# Fitting an antibody Fv to a DUF4314 domain

The surface we are going to look at lies on a DUF4314 domain-containing protein from Bacillota. It is made mostly of strands, and it mixes acidic, basic and hydrophobic side chains at close quarters. The binder covering it was an antibody Fv.

Target sequence: MGKVFVDTIVKFTREGDKIPLEIVWDDGRKFQVDRVLDITRAASLKAGGRGIRYKCRVKGKEIYLFFDDDKWFVETENR

Starting Fv: VH: EVKLQESGGGLVQPGGSLKLSCATSGFTFSDYAFYWVRQTPEKRLEWVAYIFAQSGITYYPDTVKGRFTISRDNAKNTLYLQMSRLKSEDTAMYYCARVDDDIDAIYWGQGTTVTVSS VL: DIVLTQSPSSLSASLGDTITITCHASQNINDIFSWYQQKPGNIPKLLIYKASNLHTGVPSRFSGSGSGTGFTLTISSLQPEDIATYYCQQLALNILTFGGGTKLEIK

Here is the predicted structure of the unmutated complex.
């Protein structure tokens, strides 16, 4: 399990929410986010209450996209 | 059998308030996100509120923001829509709608009618 | 917002005809797209999910096609019970929007 830092295209709503739209993998591959299935604050993630976890579906697979310390990353077993 | 049954509709004057309920059974309520969707007298369908399954974060279109509040009570398997400062253009059939992620579609409730008239 | 432009708004056809209803999305939604049928006095009923998959119990004369931005519902061998309003719907990015509907009448 490792972090892959990604570029992310994000819609910032006027209510202050972030909606991820597209992820650019570290090898340059681009993935559209099909749907954002849920959002969890880091207080629920045992990480000291700082980050946000987005449960996303990308090409039919569920992934967790994280925003923490102004960086976006995916935790995955494979690159 | 999956059931979604709305209640709480009725006739209300402009400026009034109503609280809609959606009683559910036949599935694990806490696993699902929900919309409230309304159908206007002109037969247009539009979403008016959304709530995530786990986080409980909510979204609203600009037409109802600040006036409508969606909430859920997972212990009672019930979804709610609090409507305030109602306008004549809020007259519609209101449906709760379960989001079925595996087919990317919604499962419709039976609907409850809200009429906003002097 | 993702806009669905559905056409035609109304359609009159004869029994046995084949008709098509189209829906255009303002941006790519892949196959996160459904068709619903609403008969007079009833709630909407799912016909097609993920653009082309027939929902359980829907007659095979109904079919859906498309991906990305253009989608088509085809109804062949029209039957009297097909009198209804048809709606397209998309759920990409968890943004729920509907087309304006197509009222089908059989003359």

I'll mark binder residues VH or VL, numbered sequentially along each chain, and any residue without that mark belongs to the target. At the start, VH CDR-H2 lay over Val36 to Ile39, CDR-H3 offered acidic groups to Arg35 and Arg57, and the VL loops gathered around Asp34 and Arg35.

All structures here were computer models, and all binding effects were predicted from them rather than measured. A script chose the replacements, each time working from the best design so far, which I'll call the parent sequence.

## Design 1

We began with VH Phe52Pro, Tyr59Trp and Val99Lys, plus VL Ile32Val. VH Phe52 had covered Val36 to Ile39, VH Tyr59 rested on Asp17, VH Val99 grazed Arg35, and VL Ile32 lay against Asp34 and Arg35.

I'd call this set a heavy loser for predicted binding, and the parent stayed. No reliable pose emerged, so I couldn't single out a cause.

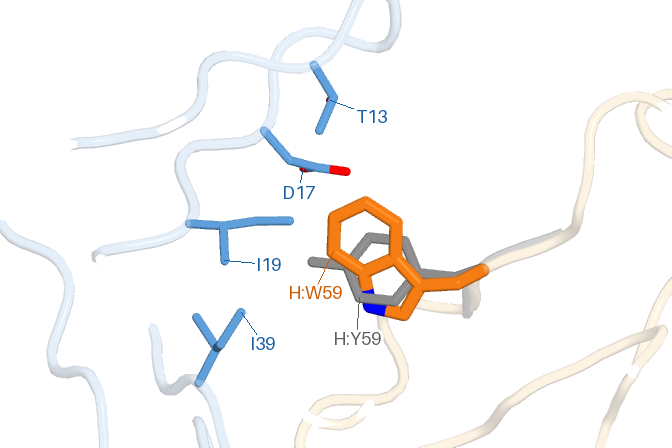
VH Tyr59Trp is laid onto the earlier pose near Asp17, Ile19 and Ile39, with the old side chain gray, the new one orange and target residues blue. In every panel, a dashed line is a polar contact in that particular model; a bond that most other predictions lack is treated as absent in the text.

## Design 2

Next came VH Phe52Leu, Ser55Met and Asp101Asn, with VL Ile32Leu. VH Ser55 had hydrogen-bonded to Asp38 and the Ile39 backbone, and VH Asp101 had a salt bridge to Arg35. VH Phe52 and VL Ile32 sat as just described.

When these were introduced, the complex was predicted to be tighter, and this became the parent sequence. VH Leu52 touched only Ile39, while VH Met55 stretched across Ile39, Thr40 and Arg41. VH Asn101 hydrogen-bonded to Arg35, packed against Leu37 and kept a backbone hydrogen bond to Arg57. VL Leu32 retained its predecessor's partners. Broader nonpolar contact may have outweighed the lost polar bonds, but the credit belonged to the group.

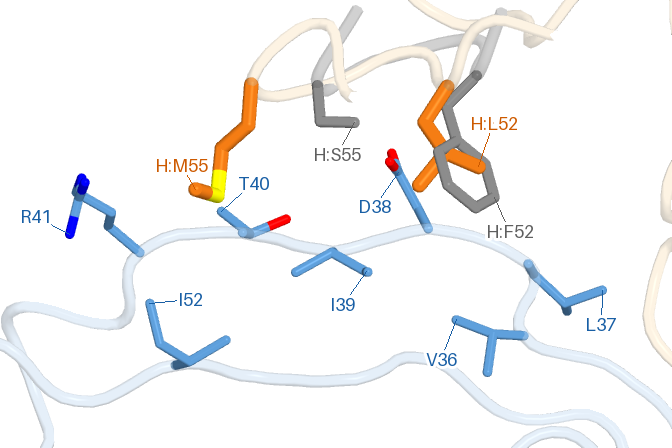
VH Phe52Leu and Ser55Met are shown beside the target stretch from Val36 to Arg41.

## Design 3

VL Phe33Leu changed a CDR-L1 residue that had no lasting contact with the target.

According to the prediction, this variant bound worse than the parent, and it was dropped. The leucine made no steady contact either, but VL Asn94 lost its hydrogen bond to Arg35. Perhaps the ring had supported the neighboring loops from behind.

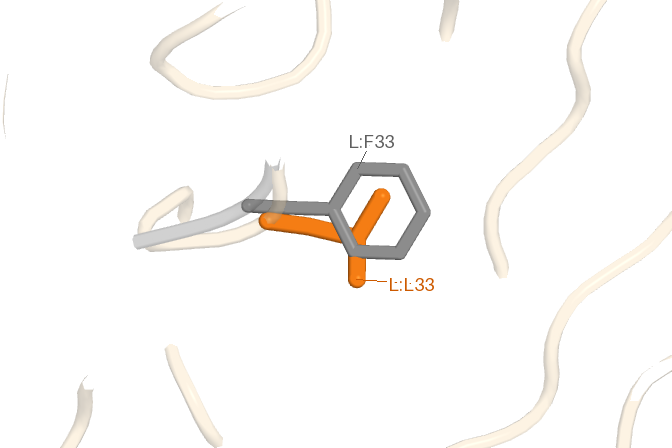
VL Phe33Leu is shown, with no target residue near enough to draw.

## Design 4

VL Ala92Gln lengthened a CDR-L3 side chain that had only brushed Asp34.

This variant was predicted to leave the Fv better able to bind, and it became the parent sequence. The glutamine both packed against Asp34 and hydrogen-bonded to it. Its reach and its amide donor probably supplied what a methyl group could not.

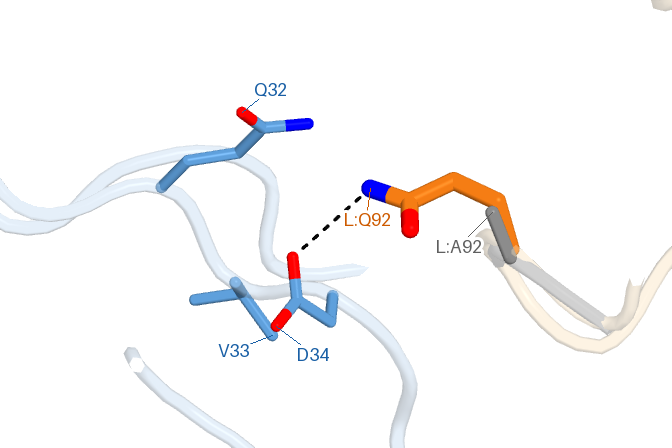
VL Ala92Gln is shown with Gln32, Val33 and Asp34.

## Design 5

Here VH Tyr59Ser and Asn101Leu joined VL Leu32Ile and Lys50Arg. The old residues had, respectively, rested on Asp17, engaged Arg35, Leu37 and Arg57, packed against Asp34 and Arg35, and sat near the like charge of Arg57.

I'd call the combination a major loser in the prediction, so the parent stood. The model could not place it with confidence. Leucine cannot offer the side-chain hydrogen bond VH Asn101 had made, though that was just one suspect.

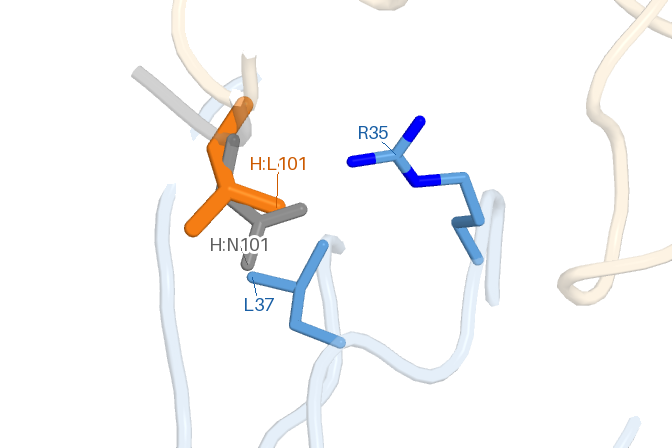
VH Asn101Leu is shown with Arg35 and Leu37.

## Design 6

This design combined VH Tyr59Asn with VL Asn30Pro, Leu32Phe and Leu91Gly. VH Tyr59 had touched Asp17, VL Asn30 hydrogen-bonded to Asp34, and both leucines lay against Arg35, with VL Leu32 also reaching Asp34.

With these introduced, the modelled complex was far weaker, and none was kept. VH Asn59 had no steady partner, VL Pro30 merely packed on Asp34, VL Phe32 touched only Arg35, and VL Gly91 scarcely reached it. A new salt bridge from VL Asp31 to Arg57 apparently could not make up for this looser grip.

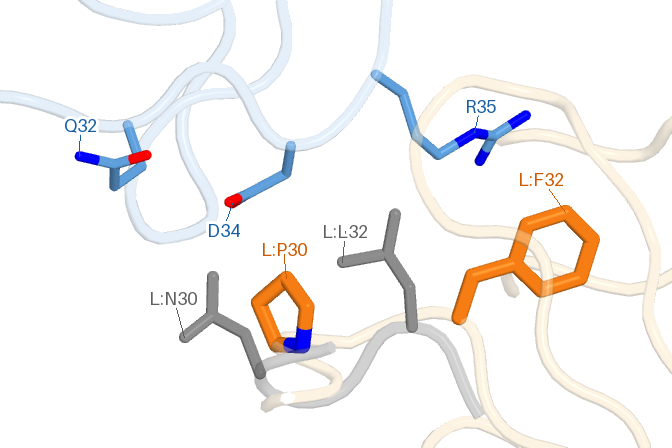
VL Leu32Phe and Asn30Pro are shown with Gln32, Asp34 and Arg35.

## Design 7

The replacements were VH Ala53Lys, Ile57Thr and Asp104Asn, and VL Asn28Gln. VH Ala53 and VL Asn28 had skimmed Asp38 and Gln32, respectively. VH Ile57 packed on Ile39, and VH Asp104 formed salt bridges to Arg35 and Arg57.

By the prediction, the variant bound far worse than the parent, which remained. There was no dependable pose. Removing the charge that paired with the arginines was a plausible cause, but it was not isolated.

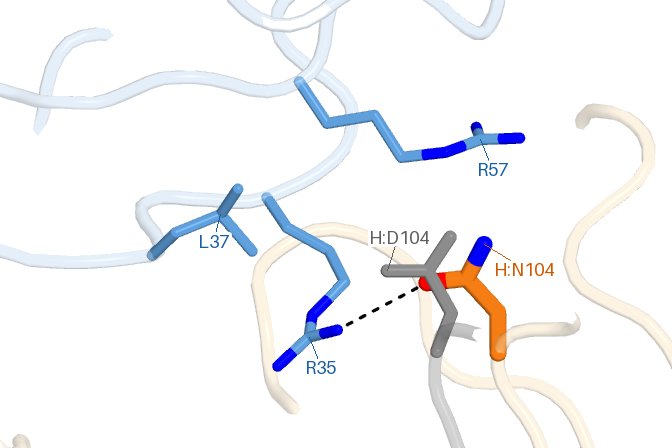
VH Asp104Asn is shown with Arg35, Leu37 and Arg57.

## Design 8

VH Ile57Arg, Asp102Ser and Asp104Gly came with VL Asn28Thr. VH Ile57 had lain on Ile39, VH Asp104 paired with Arg35 and Arg57, VH Asp102 grazed Arg57, and VL Asn28 grazed Gln32.

This variant was expected to leave the Fv much less able to bind, and it was set aside. Again the placement was uncertain. Stripping acids from beside arginines and putting a charge against an isoleucine could both have hurt.

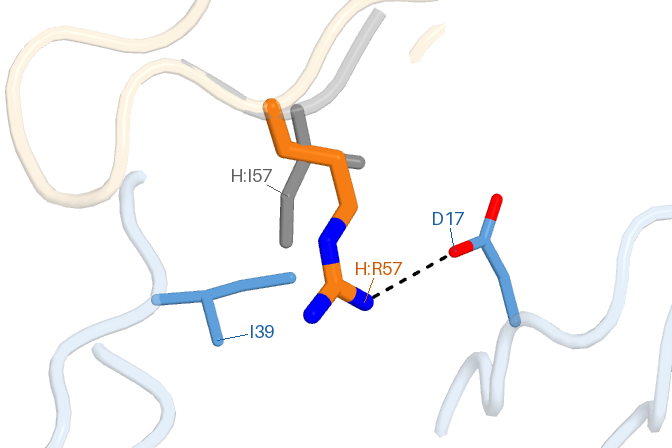
VH Ile57Arg is shown with Asp17 and Ile39.

## Design 9

VH Met55Ile put a branched side chain where methionine had spanned Ile39, Thr40 and Arg41.

I'd call it a loser for predicted binding, and methionine stayed. Isoleucine packed on Ile39 and Thr40 and gained a backbone-to-backbone hydrogen bond with Ile39, but it no longer reached Arg41. That suggested length mattered here as well as hydrophobicity.

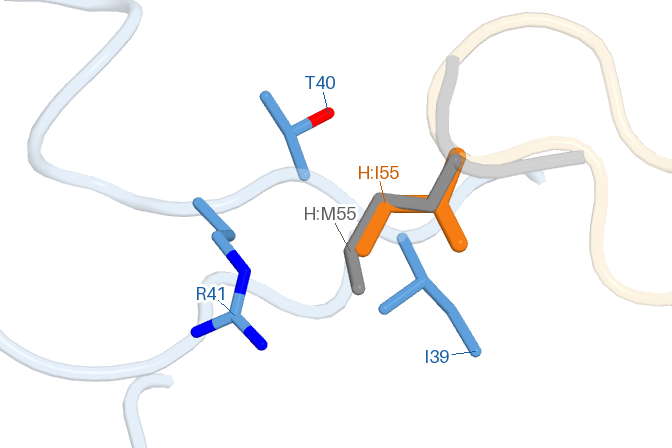
VH Met55Ile is shown with Ile39, Thr40 and Arg41.

## Design 10

VH Asp104Glu added a methylene to the acid that bridged Arg35 and Arg57.

When it was introduced, the complex was predicted to be about as tight, so the parent was retained. Glutamate kept the same salt bridges, and VH Ala53 picked up a backbone hydrogen bond to Asp38. The flexible arginines could presumably accommodate either length of acid.

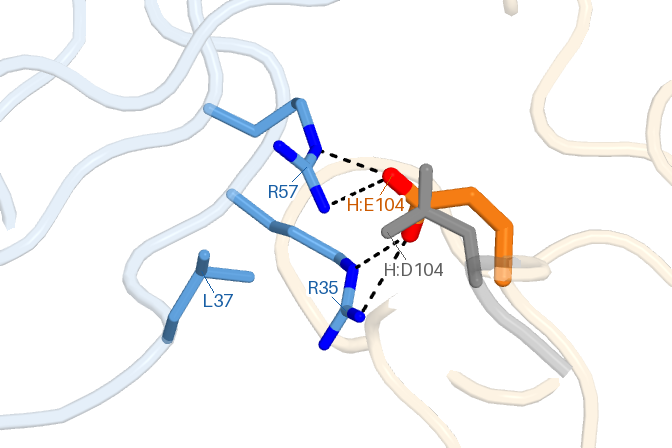
VH Asp104Glu is shown with Arg35, Leu37 and Arg57.

## Design 11

VL Leu32Phe now appeared alone, replacing the leucine that lay against Asp34 and Arg35.

The prediction had this variant binding far worse than the parent, and leucine stayed. No trustworthy pose was found. I suspect the rigid ring fitted this spot poorly, which may also have contributed in design 6.

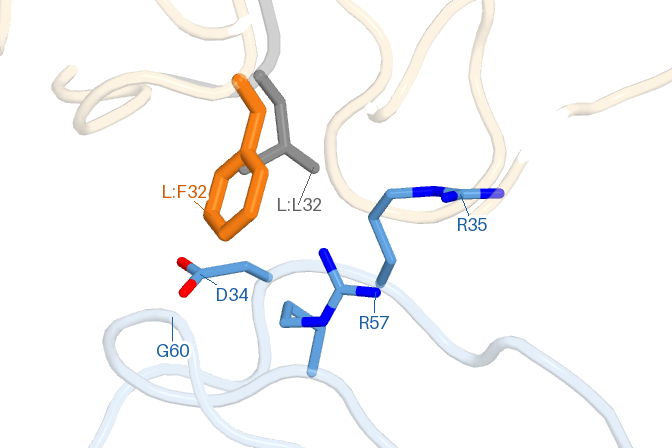
VL Leu32Phe is shown with Asp34, Arg35, Arg57 and Gly60.

## Design 12

VH Asn101Gln extended the amide that hydrogen-bonded to Arg35 and packed against Leu37.

This variant was predicted to leave the Fv far less able to bind, and it was not kept. Glutamine preserved the local contacts and even added a hydrogen bond to the Leu37 backbone. However, VL Gln92 lost its hydrogen bond to Asp34, and VL Asn94 stopped packing on Arg35. The extra length may have shifted the interface, though the contacts hardly explained so large a drop.

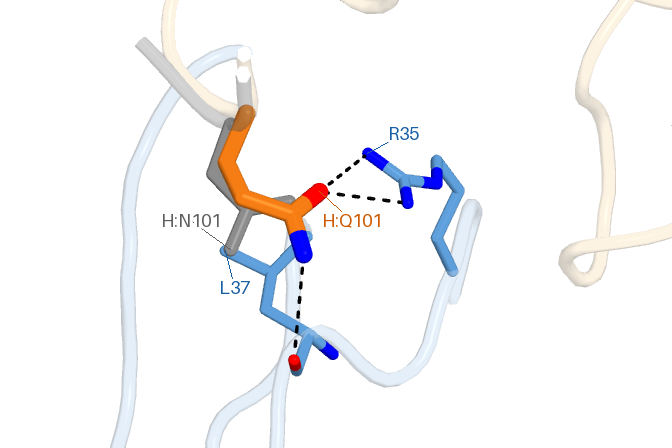
VH Asn101Gln is shown with Arg35 and Leu37.

## Design 13

VH Leu52Trp enlarged a residue that had packed only on Ile39.

I'd call this replacement a predicted loser, and the parent held. Tryptophan touched Ile19, Val36, Asp38 and Ile39 and hydrogen-bonded to the Val36 backbone. Meanwhile, VH Gln54 let go of Asp38, and VH Tyr59 left Asp17 for Lys11. The indole seemed to win its contacts by displacing its neighbors.

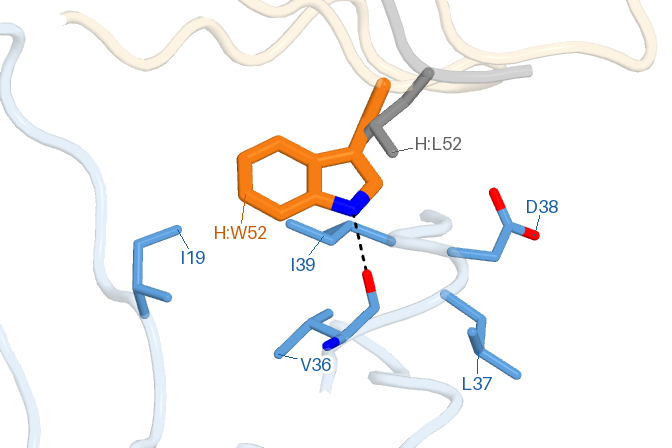
VH Leu52Trp is shown with Ile19 and Val36 to Ile39.

## Design 14

VH Asn101Met put a nonpolar side chain in place of the amide beside Arg35, Leu37 and Arg57.

With methionine introduced, the computed complex was far weaker, so asparagine stayed. The model settled on no convincing pose. Taken with design 12, this suggested the position needed a short side chain, probably a polar one.

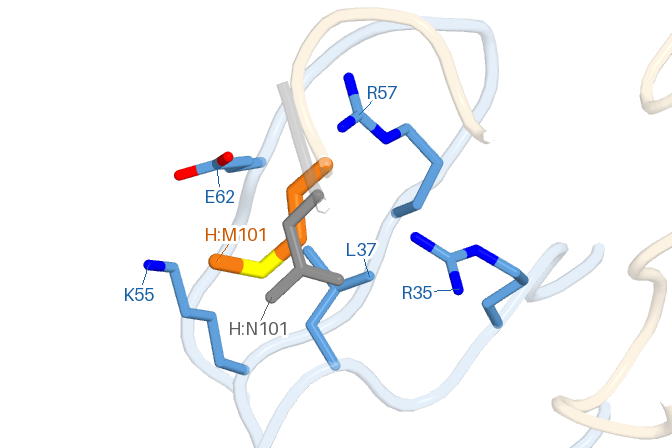
VH Asn101Met is shown with Arg35, Leu37, Lys55, Arg57 and Glu62.

## Design 15

VH Asn101Tyr and Asp104Ala were combined with VL Leu32Phe and Leu93Ile. Both VH residues had engaged Arg35 and Arg57, and VL Leu32 lay against Asp34 and Arg35. VL Leu93 packed on Leu21 and paired backbones with Asp34.

According to the prediction, this variant bound far worse, leaving the parent unchanged. It had no reliable pose. VL Leu32Phe had been damaging by itself, so we learned little about the others.

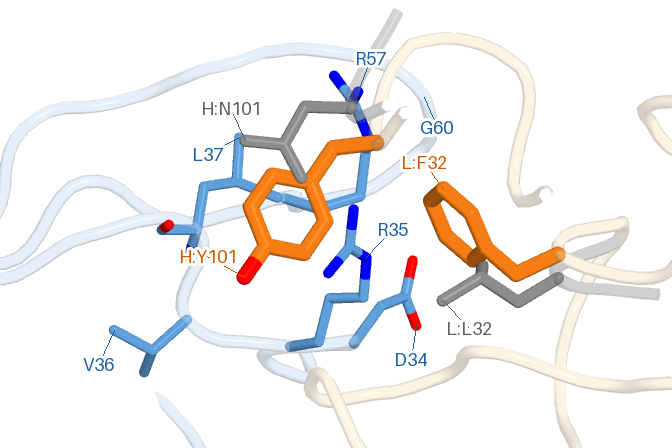
VH Asn101Tyr and VL Leu32Phe are laid onto the earlier pose near Asp34 to Leu37 and Arg57.

## Design 16

VH Tyr50Ile and Tyr59Asp accompanied VL Leu91Ile and Leu93Phe. VH Tyr50 had brushed Arg35 and Val36, and VH Tyr59 rested on Asp17. VL Leu91 packed on Arg35, and VL Leu93 on Leu21.

The variant was expected to leave the Fv much less able to bind, and it was discarded. Neither new VH residue held a steady contact, and VH Lys65 lost its salt bridge to Glu15. VL Ile91 still met Arg35, while VL Phe93 kept the backbone bond but exchanged Leu21 for Gln32 and Asp34. An added acid near Asp17 and Glu15 may have loosened that edge.

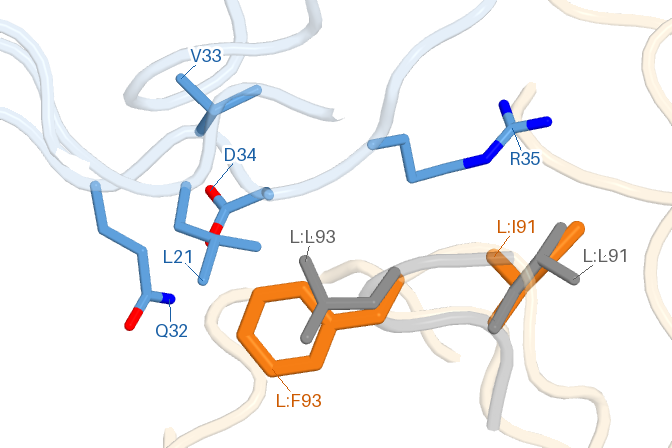
VL Leu93Phe and Leu91Ile are shown with Leu21 and Gln32 to Arg35.

## Design 17

VH Tyr50His, Gln54Arg and Ile57Met came with VL Leu91Gly. VH Tyr50 had skimmed Arg35 and Val36, VH Gln54 touched Asp38 and Thr40, VH Ile57 lay on Ile39, and VL Leu91 on Arg35.

I'd call this set a big loser for predicted binding, and the parent stayed. VH Arg54 gained a salt bridge to Asp38 but approached the like-charged Arg53, and VH Met57 touched Asp17 and Ile39. VH His50 made no steady contact, VL Gly91 made only glancing ones, and VL Gln92 lost Asp34. Those losses probably outweighed the new ion pair.

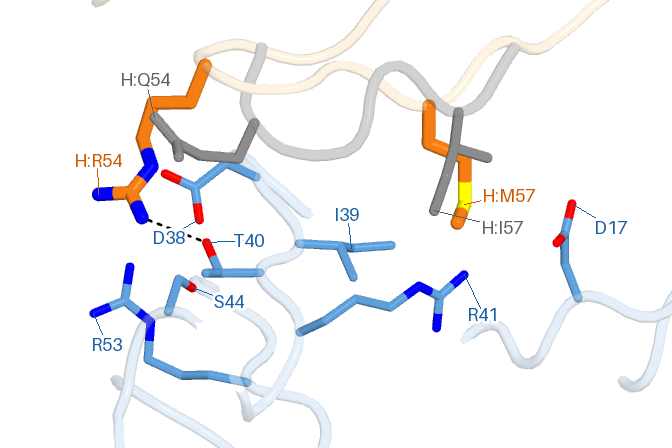
VH Gln54Arg and Ile57Met are shown with Asp17, Asp38 to Arg41 and Arg53.

## What this target asks of a binder

The best sequence was design 4, predicted to bind far better than the start and modelled with a confident interface. It carried VH Phe52Leu, Ser55Met and Asp101Asn, and VL Ile32Leu and Ala92Gln.

Final Fv: VH: EVKLQESGGGLVQPGGSLKLSCATSGFTFSDYAFYWVRQTPEKRLEWVAYILAQMGITYYPDTVKGRFTISRDNAKNTLYLQMSRLKSEDTAMYYCARVDNDIDAIYWGQGTTVTVSS VL: DIVLTQSPSSLSASLGDTITITCHASQNINDLFSWYQQKPGNIPKLLIYKASNLHTGVPSRFSGSGSGTGFTLTISSLQPEDIATYYCQQLQLNILTFGGGTKLEIK

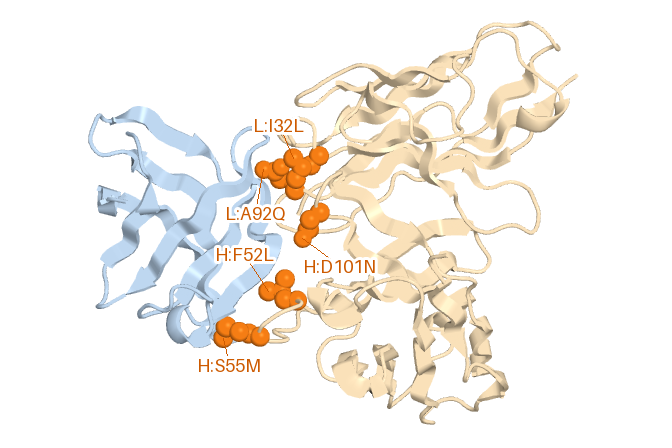
The whole final complex is shown with the target pale blue, the binder pale orange and the side chains that differ from the start as orange spheres.

Around Arg35 and Arg57, the predictions favored a short amide at VH 101 and an acid, either aspartate or glutamate, at VH 104. At Asp34, they favored the hydrogen-bonding reach of VL Gln92. Along Ile39 to Arg41, they preferred a long, flexible methionine at VH 55 to isoleucine, and leucine at VH 52 to tryptophan.

VL Leu32 and Leu91 packed against Arg35, VL Leu93 against Leu21, VH Ile57 against Ile39 and VH Tyr59 against Asp17. Of these, only VL 32 was tested alone, so the case for keeping the others was less direct.

The predictions argued against phenylalanine at VL 32, longer side chains at VH 101, and swapping VL Phe33 for leucine even though it made no steady contact. Above all, they favored new contacts that left the neighboring ones intact.